Q: The target is a bacterial DUF4325 domain-containing protein.

Target sequence: MVIELKKYGDVLTSRPAGKEAFLTMSAYNLKDINEDEKIEIDFNGIKVLTPSWADEVVTKIAVRFKNVTLINTENSSVQATLKTLREYSDLKI

Starting minibinder: HKKRYRLIVKMDGKDITFELDDDDRNERIAAQDVPIVLGVFLKEEPGVSFAELAKRAVEEIFSDEGYRIISLEESEDGTELTVTLER

In silico complex, binder last:
Amino acid sequence: MVIELKKYGDVLTSRPAGKEAFLTMSAYNLKDINEDEKIEIDFNGIKVLTPSWADEVVTKIAVRFKNVTLINTENSSVQATLKTLREYSDLKI
Amino acid sequence: HKKRYRLIVKMDGKDITFELDDDDRNERIAAQDVPIVLGVFLKEEPGVSFAELAKRAVEEIFSDEGYRIISLEESEDGTELTVTLER
């Protein structure tokens, strides 16, 4: 399964917005998905990403599913965000 | 009871200092949002002062976290903004 973050916007910056996005994707994309299923999180089209938004989405997906990969992570704010999550949220992917 | 926190936003190197009485995980992460958002504002509005853009970035990030800004102090050279937050 591929989760396209750009469907939630190209400027993804607040924790409350991240919480809403995760509730939405839980209802539509992640419903009835087995924890062993391969999940790809696609950062294509993102202009700005912050650690607080990503902590509510990327961190939660990584905790819930066993097989998660990140694709199209070249954007500088995405790189900075992932570095922060690996340091402060124990993100292992 | 309410606690006060201090956040220092620096232009050079985008260093962020966040003083807390408690070590709250979400606030530590929110402090790392500031340099990303401020970096965007600096590129989009190069004619606006560092202190004004830093103020906007802190307001945007920390009002969503339930904080109220109670003071803003700009350094004499305009390269630092000290923000006192309360929750």

All structures and binding outcomes here come from computational prediction, with nothing measured in an experiment.

The first design makes the binder substitutions Asp33→Phe, Asp64→Ile and Glu65→Tyr. Asp33, in the first helix, touches target Thr50 and hydrogen-bonds to the backbone and side chain of target Ser52. In a loop, Asp64 touches target Pro16 and Glu65 forms a salt bridge with target Arg15. How does this design bind compared with the starting one?

A: It is predicted to bind far more weakly, with no reliable placement on the target. Losing the hydrogen bonds and salt bridge is a plausible cause, though the three effects cannot be separated. The starting sequence remains the template, the best design so far, on which the next is built.

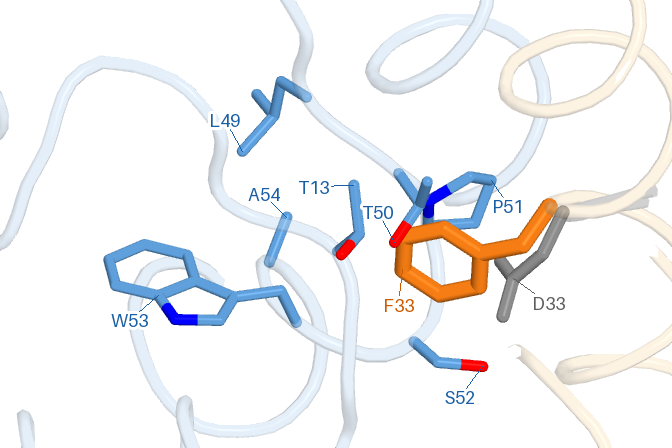
Asp33→Phe is laid onto the template's pose near target Thr50 and Ser52, with the old side chain gray, the new one orange and target residues blue. Each close-up shows one of several predicted models, with close polar atoms joined by dashes; only those that persist from model to model count as bonds in the text.

Q: The next design combines Ile29→Arg, Asp33→His and Ile36→Phe in the binder's first helix. Ile29 rests on target Pro51 and Tyr88, Asp33 bonds to target Ser52, and Ile36 meets target Thr50, Pro51 and Ala80. Would it bind less well than the template?

A: Yes, far less well in the prediction, and its position is uncertain. A charge and an aromatic ring may fit poorly where aliphatic side chains sit, and histidine may not reproduce the aspartate's bonds.

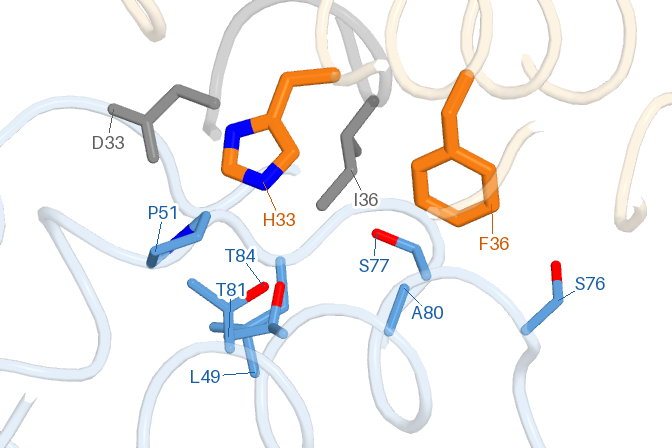
Ile36→Phe and Asp33→His are shown with target Pro51, Ser77, Ala80 and Thr81.

Q: In the same helix, Asn26 touches target Arg15, Ile29 meets target Pro51 and Tyr88, and Phe41 has no lasting target contact. What do Asn26→Glu, Ile29→Pro and Phe41→Leu together do to affinity?

A: Predicted affinity decreases. None of the new residues holds a target contact. Binder Arg25 loses its salt bridge to target Asp55 and hydrogen bond to target Ser89, although binder Ile36 gains target Ser77 and Thr81. Proline may distort the helix, but its effect is not isolated.

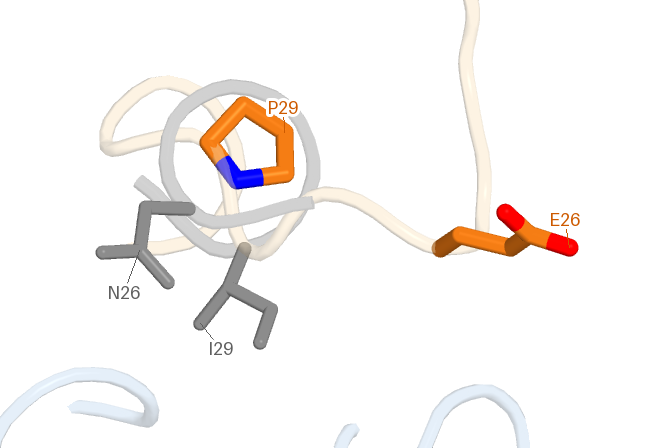
Ile29→Pro and Asn26→Glu are shown with the old binder laid onto the new pose.

Q: Does Ile29→Leu alone, at that contact with target Pro51 and Tyr88, improve recognition?

A: No, modelled recognition is about the same, so the template stays. Leucine keeps target Tyr88 and trades Pro51 for Asp55. Its similar size and hydrophobicity probably let it do the same job.

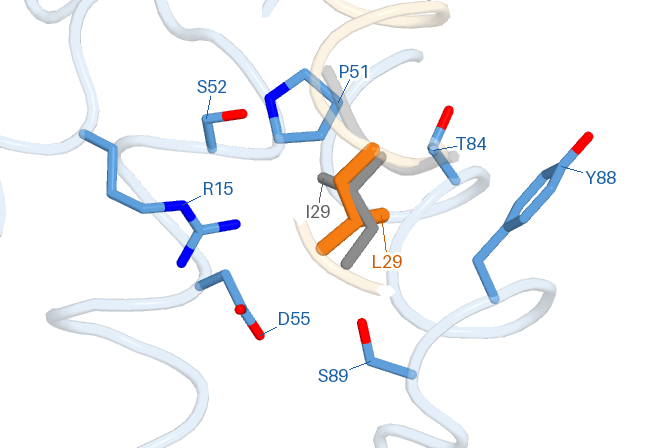
Ile29→Leu is shown among target Pro51, Asp55 and Tyr88.

Q: Binder Asn26 lies against target Arg15. Is the target bound less tightly after Asn26→Trp?

A: Yes, much less tightly, according to the prediction. Tryptophan still touches target Arg15, but binder Arg25 loses its bond to target Ser89 and binder Gln32 leaves target Tyr88. Contacts appear with target Thr13 and Ser77. The bulky ring may unsettle its neighbours, though these mixed changes hardly explain so large a drop.

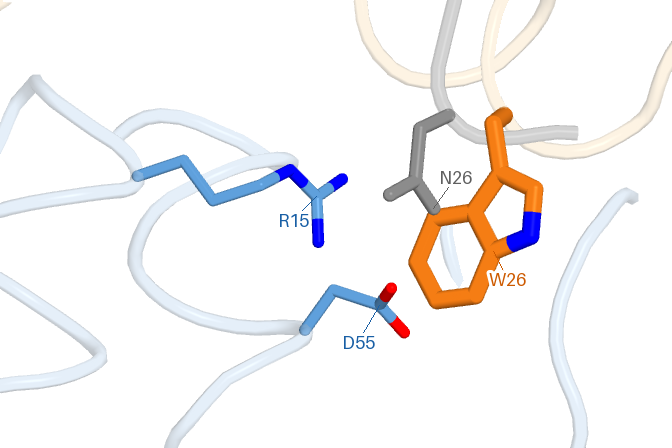
Asn26→Trp is shown with target Arg15 and Asp55.

Q: Ile29→Glu, Asp33→Ile and Glu65→Asp replace the binder's partners for target Pro51 and Tyr88, Thr50 and Ser52, and Arg15, respectively. How does this design compare with the template?

A: It is expected to bind far more weakly, and no dependable complex emerges. It puts charge at a hydrophobic contact and removes a hydrogen-bonding side chain, either of which could be costly.

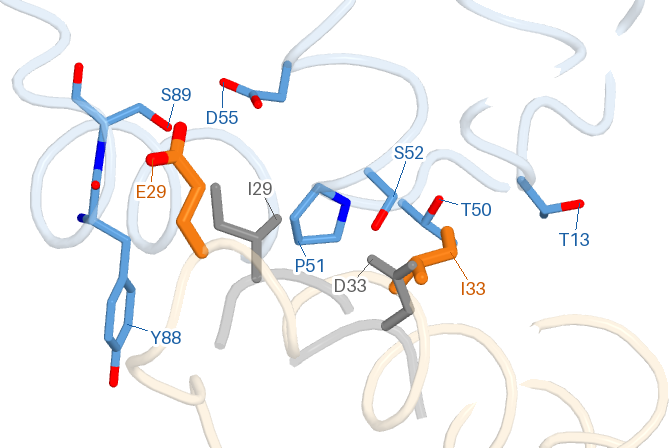
Asp33→Ile and Ile29→Glu are laid onto the template's pose near target Pro51, Ser52 and Asp55.

Q: Another design combines Ile29→Leu, Ala51→Ser and Glu65→Asp. Binder Ile29 touches target Pro51 and Tyr88, Glu65 pairs with target Arg15, and Ala51, in the binder's second helix, has no stable target contact. Would it bind less well?

A: No, it is predicted to bind better, and all three substitutions enter the template. Leu29 meets target Pro51 and Asp55, Ser51 stays out of contact, and Asp65 rests on target Pro16 without the salt bridge. Binder Glu60 gains a hydrogen bond to target Thr13, and Ile36 trades target Thr50 for Ser77. Since leucine alone changes little, the gain probably involves the other substitutions or the combination.

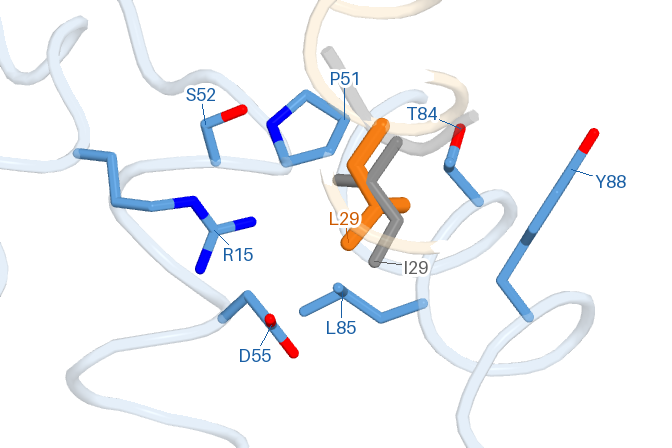
Ile29→Leu is shown with target Pro51, Asp55, Leu85 and Tyr88.

Q: With binder Leu29 now against target Pro51 and Asp55, how does Leu29→Glu affect affinity?

A: Computed affinity falls sharply. Glutamate finds no lasting partner, binder Arg25 loses its salt bridge, and binder Asn26 leaves target Arg15. Lost hydrophobic packing and repulsion from target Asp55 are likely reasons.

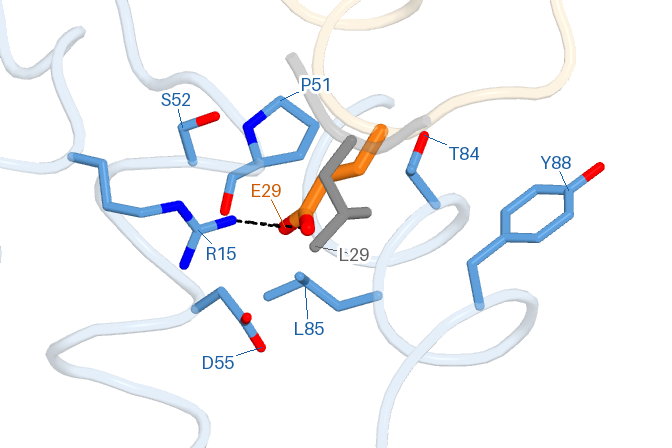
Leu29→Glu is shown with target Arg15, Pro51 and Asp55.

Q: Phe18, in the binder's second strand, makes no sustained contact with the target. Does Phe18→Val improve recognition?

A: Yes, predicted recognition improves, and Val18 joins the template. Valine does not engage the target either, so contacts do not explain the gain. An effect on the binder's own packing is possible.

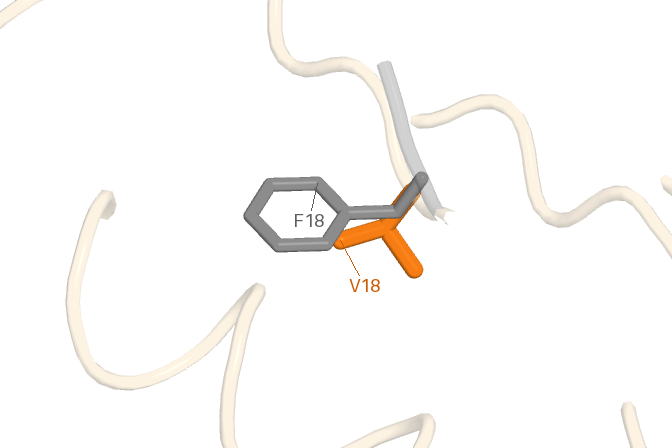
Phe18→Val is shown with no target residue close enough to draw.

Q: In the binder's first helix, Ala30 hydrogen-bonds through its backbone to target Ser52. Is the target held less tightly after Ala30→Ile?

A: Yes, less tightly as modelled. Isoleucine only grazes target Arg15 and Ser52, and the backbone bond disappears. So do the hydrogen bonds from binder Asn26 to target Arg15 and binder Glu60 to target Thr13, although binder Asp64 gains target Ser14. A small side chain probably lets the helix approach more closely.

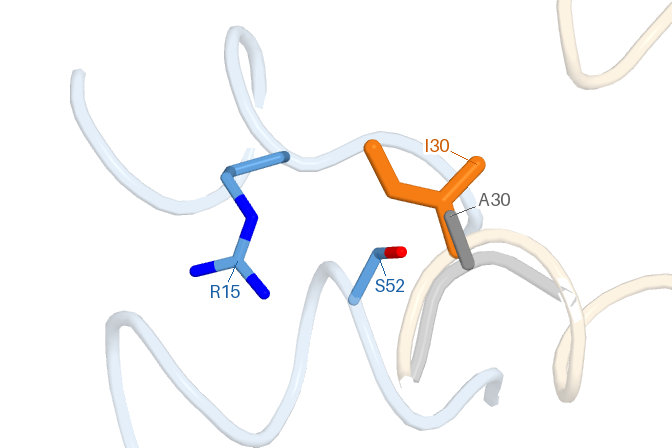
Ala30→Ile is shown beside target Arg15 and Ser52.

Q: Binder Ile36 currently sits against target Pro51, Ser77 and Ala80. How does the Ile36→Asn design bind compared with the template?

A: It is predicted to bind more weakly. Asparagine hydrogen-bonds to target Thr81 and the backbone of target Leu49, but these bonds apparently do not repay the lost packing and the cost of taking an amide out of water.

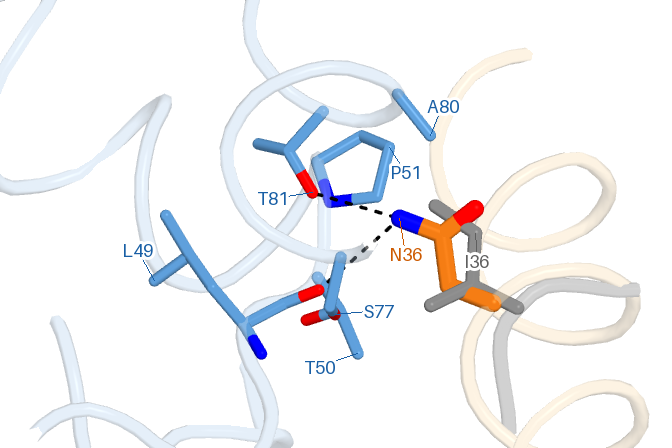
Ile36→Asn is shown with target Leu49, Pro51, Ala80 and Thr81.

Q: Binder Asp33 touches target Thr50 and hydrogen-bonds to target Ser52. Would a design with only Asp33→Tyr bind less well?

A: Yes, the prediction is far weaker binding, without a trustworthy bound arrangement. A compact carboxylate can accept bonds from both the serine's backbone and its hydroxyl, which a long aromatic side chain probably cannot match. This fits the earlier designs that replace Asp33.

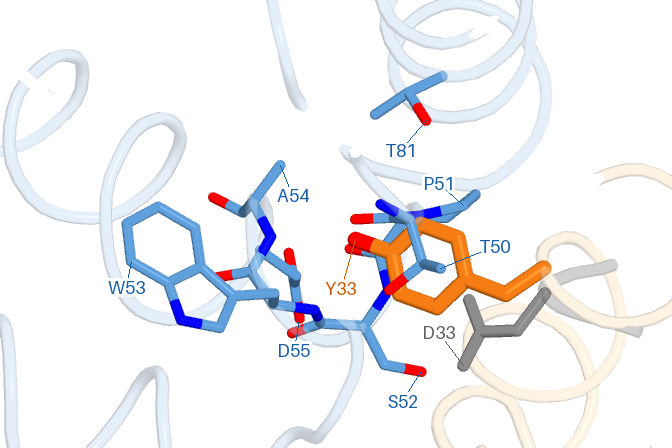
Asp33→Tyr is laid onto the template's pose near target Thr50, Pro51 and Ser52.

Q: Gln32, in the binder's first helix, lies against target Thr84 and Tyr88. What is the effect of Gln32→Tyr on affinity?

A: Computed affinity shows no clear change, and the template keeps glutamine. Tyrosine touches the same target residues, suggesting that either side chain can cover this patch. Binder Arg25 bonds to target Ser89 and moves away from target Arg15, and binder Ile61 reaches target Thr13, without evident benefit.

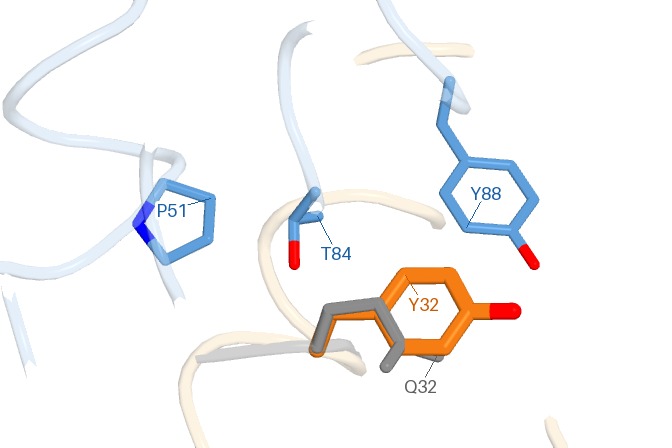
Gln32→Tyr is shown with target Pro51, Thr84 and Tyr88.

Q: Glu60, in the binder's second helix, hydrogen-bonds to target Thr13. Does Glu60→Asp give better recognition?

A: Yes, modelled recognition improves, and Asp60 is carried forward. The shorter side chain has no persistent target contact. Binder Ile36 trades target Ser77 for Thr50, and binder Asn26 loses its hydrogen bond to target Arg15. These changes offer no clear reason for the gain.

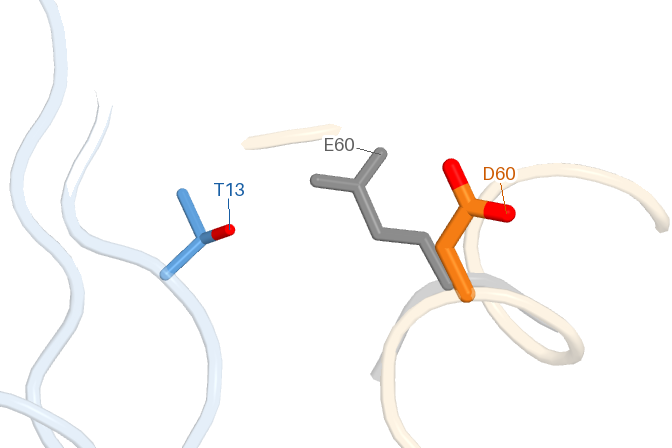
Glu60→Asp is shown near target Thr13.

Q: In the binder's first helix, Arg25 forms a salt bridge with target Asp55 and Arg28 brushes target Tyr88. Loop residue Asp65 touches target Arg15 and Pro16. Is binding less tight after Arg25→Gly, Arg28→Lys and Asp65→Glu?

A: Yes, it is expected to be much less tight. Gly25 loses the salt bridge, Lys28 rests on target Tyr88, and Glu65 keeps only target Arg15. The missing charge pair and glycine's tendency to loosen helices are plausible causes, but no one substitution can be blamed.

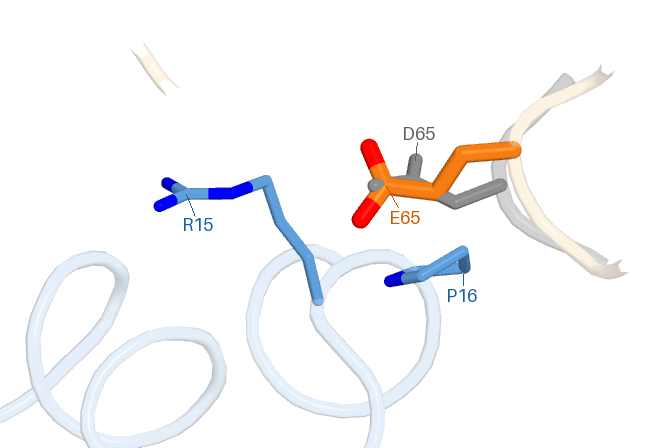
Asp65→Glu is shown with target Arg15 and Pro16.

Q: Arg25→Met, Arg28→Lys and Leu29→Tyr change those same arginines, at target Asp55 and Tyr88, and the leucine now nestled among target Pro51, Asp55, Leu85 and Tyr88. How does this design bind relative to the template?

A: Far more weakly, in the prediction. The binder shifts, and none of the new residues keeps hold of the target. Binder Asn26 and Ala30 lose their contacts with target Arg15 and Ser52, while others form at target Thr13, Val48 and Ser77. Methionine cannot make the salt bridge, and tyrosine may be too large for the leucine's site, though their shares are unknown.

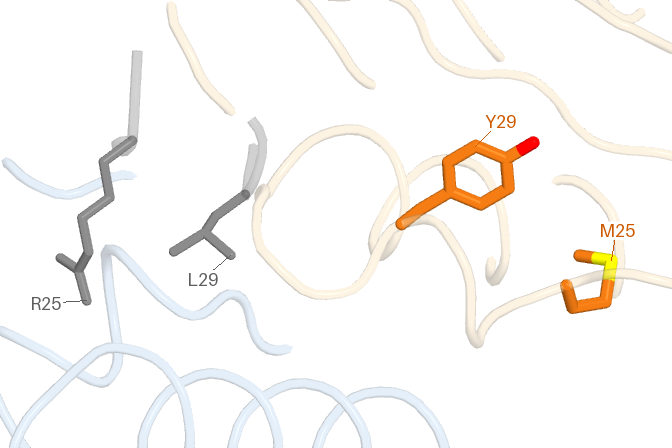
Leu29→Tyr and Arg25→Met are shown with the old binder laid onto the new pose.

Q: Which design is best overall?

A: The template carrying Phe18→Val, Ile29→Leu, Ala51→Ser, Glu60→Asp and Glu65→Asp. It is predicted to bind far better than the start, with a confidently modelled interface.

Final sequence: HKKRYRLIVKMDGKDITVELDDDDRNERLAAQDVPIVLGVFLKEEPGVSFSELAKRAVEDIFSDDGYRIISLEESEDGTELTVTLER

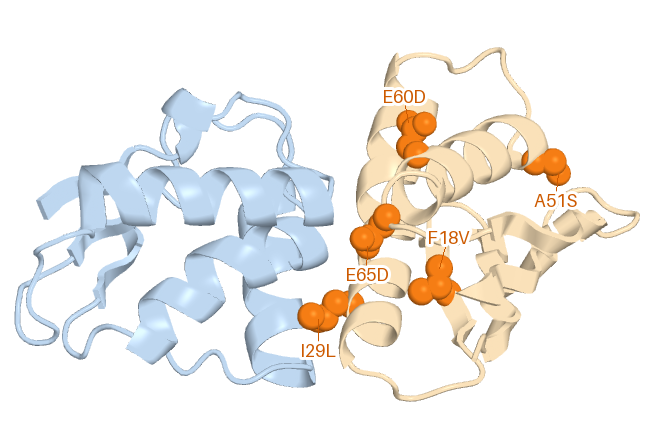
The whole final complex shows the target in pale blue, the binder in pale orange and the side chains that differ from the start as orange spheres.

Q: What does this target want from a binder?

A: The predictions favor a helix lying across target Thr50, Pro51, Ser52 and Asp55. Binder Asp33 supplies hydrogen bonds to target Ser52, helped by the backbone of a small Ala30. Aliphatic side chains flank them: leucine or isoleucine at binder position 29, near target Pro51 and Tyr88, and isoleucine at 36, against target Thr50, Pro51 and Ala80. Binder Val40 extends the packing to target Val48.

Around this core, the favored design pairs binder Arg25 with target Asp55, sets Asn26 against target Arg15, and rests Asp65 on target Arg15 and Pro16. Binder position 32 accepts glutamine or tyrosine. Val18 and Asp60 are also favored in the binder, despite lacking direct contacts.

The predictions argue against replacing binder Asp33, putting an acid at 29 or asparagine at 36, and adding bulk at 26 or 30. They also favor keeping Arg25 and leaving proline and glycine out of this stretch of helix, though that evidence comes only from combined substitutions.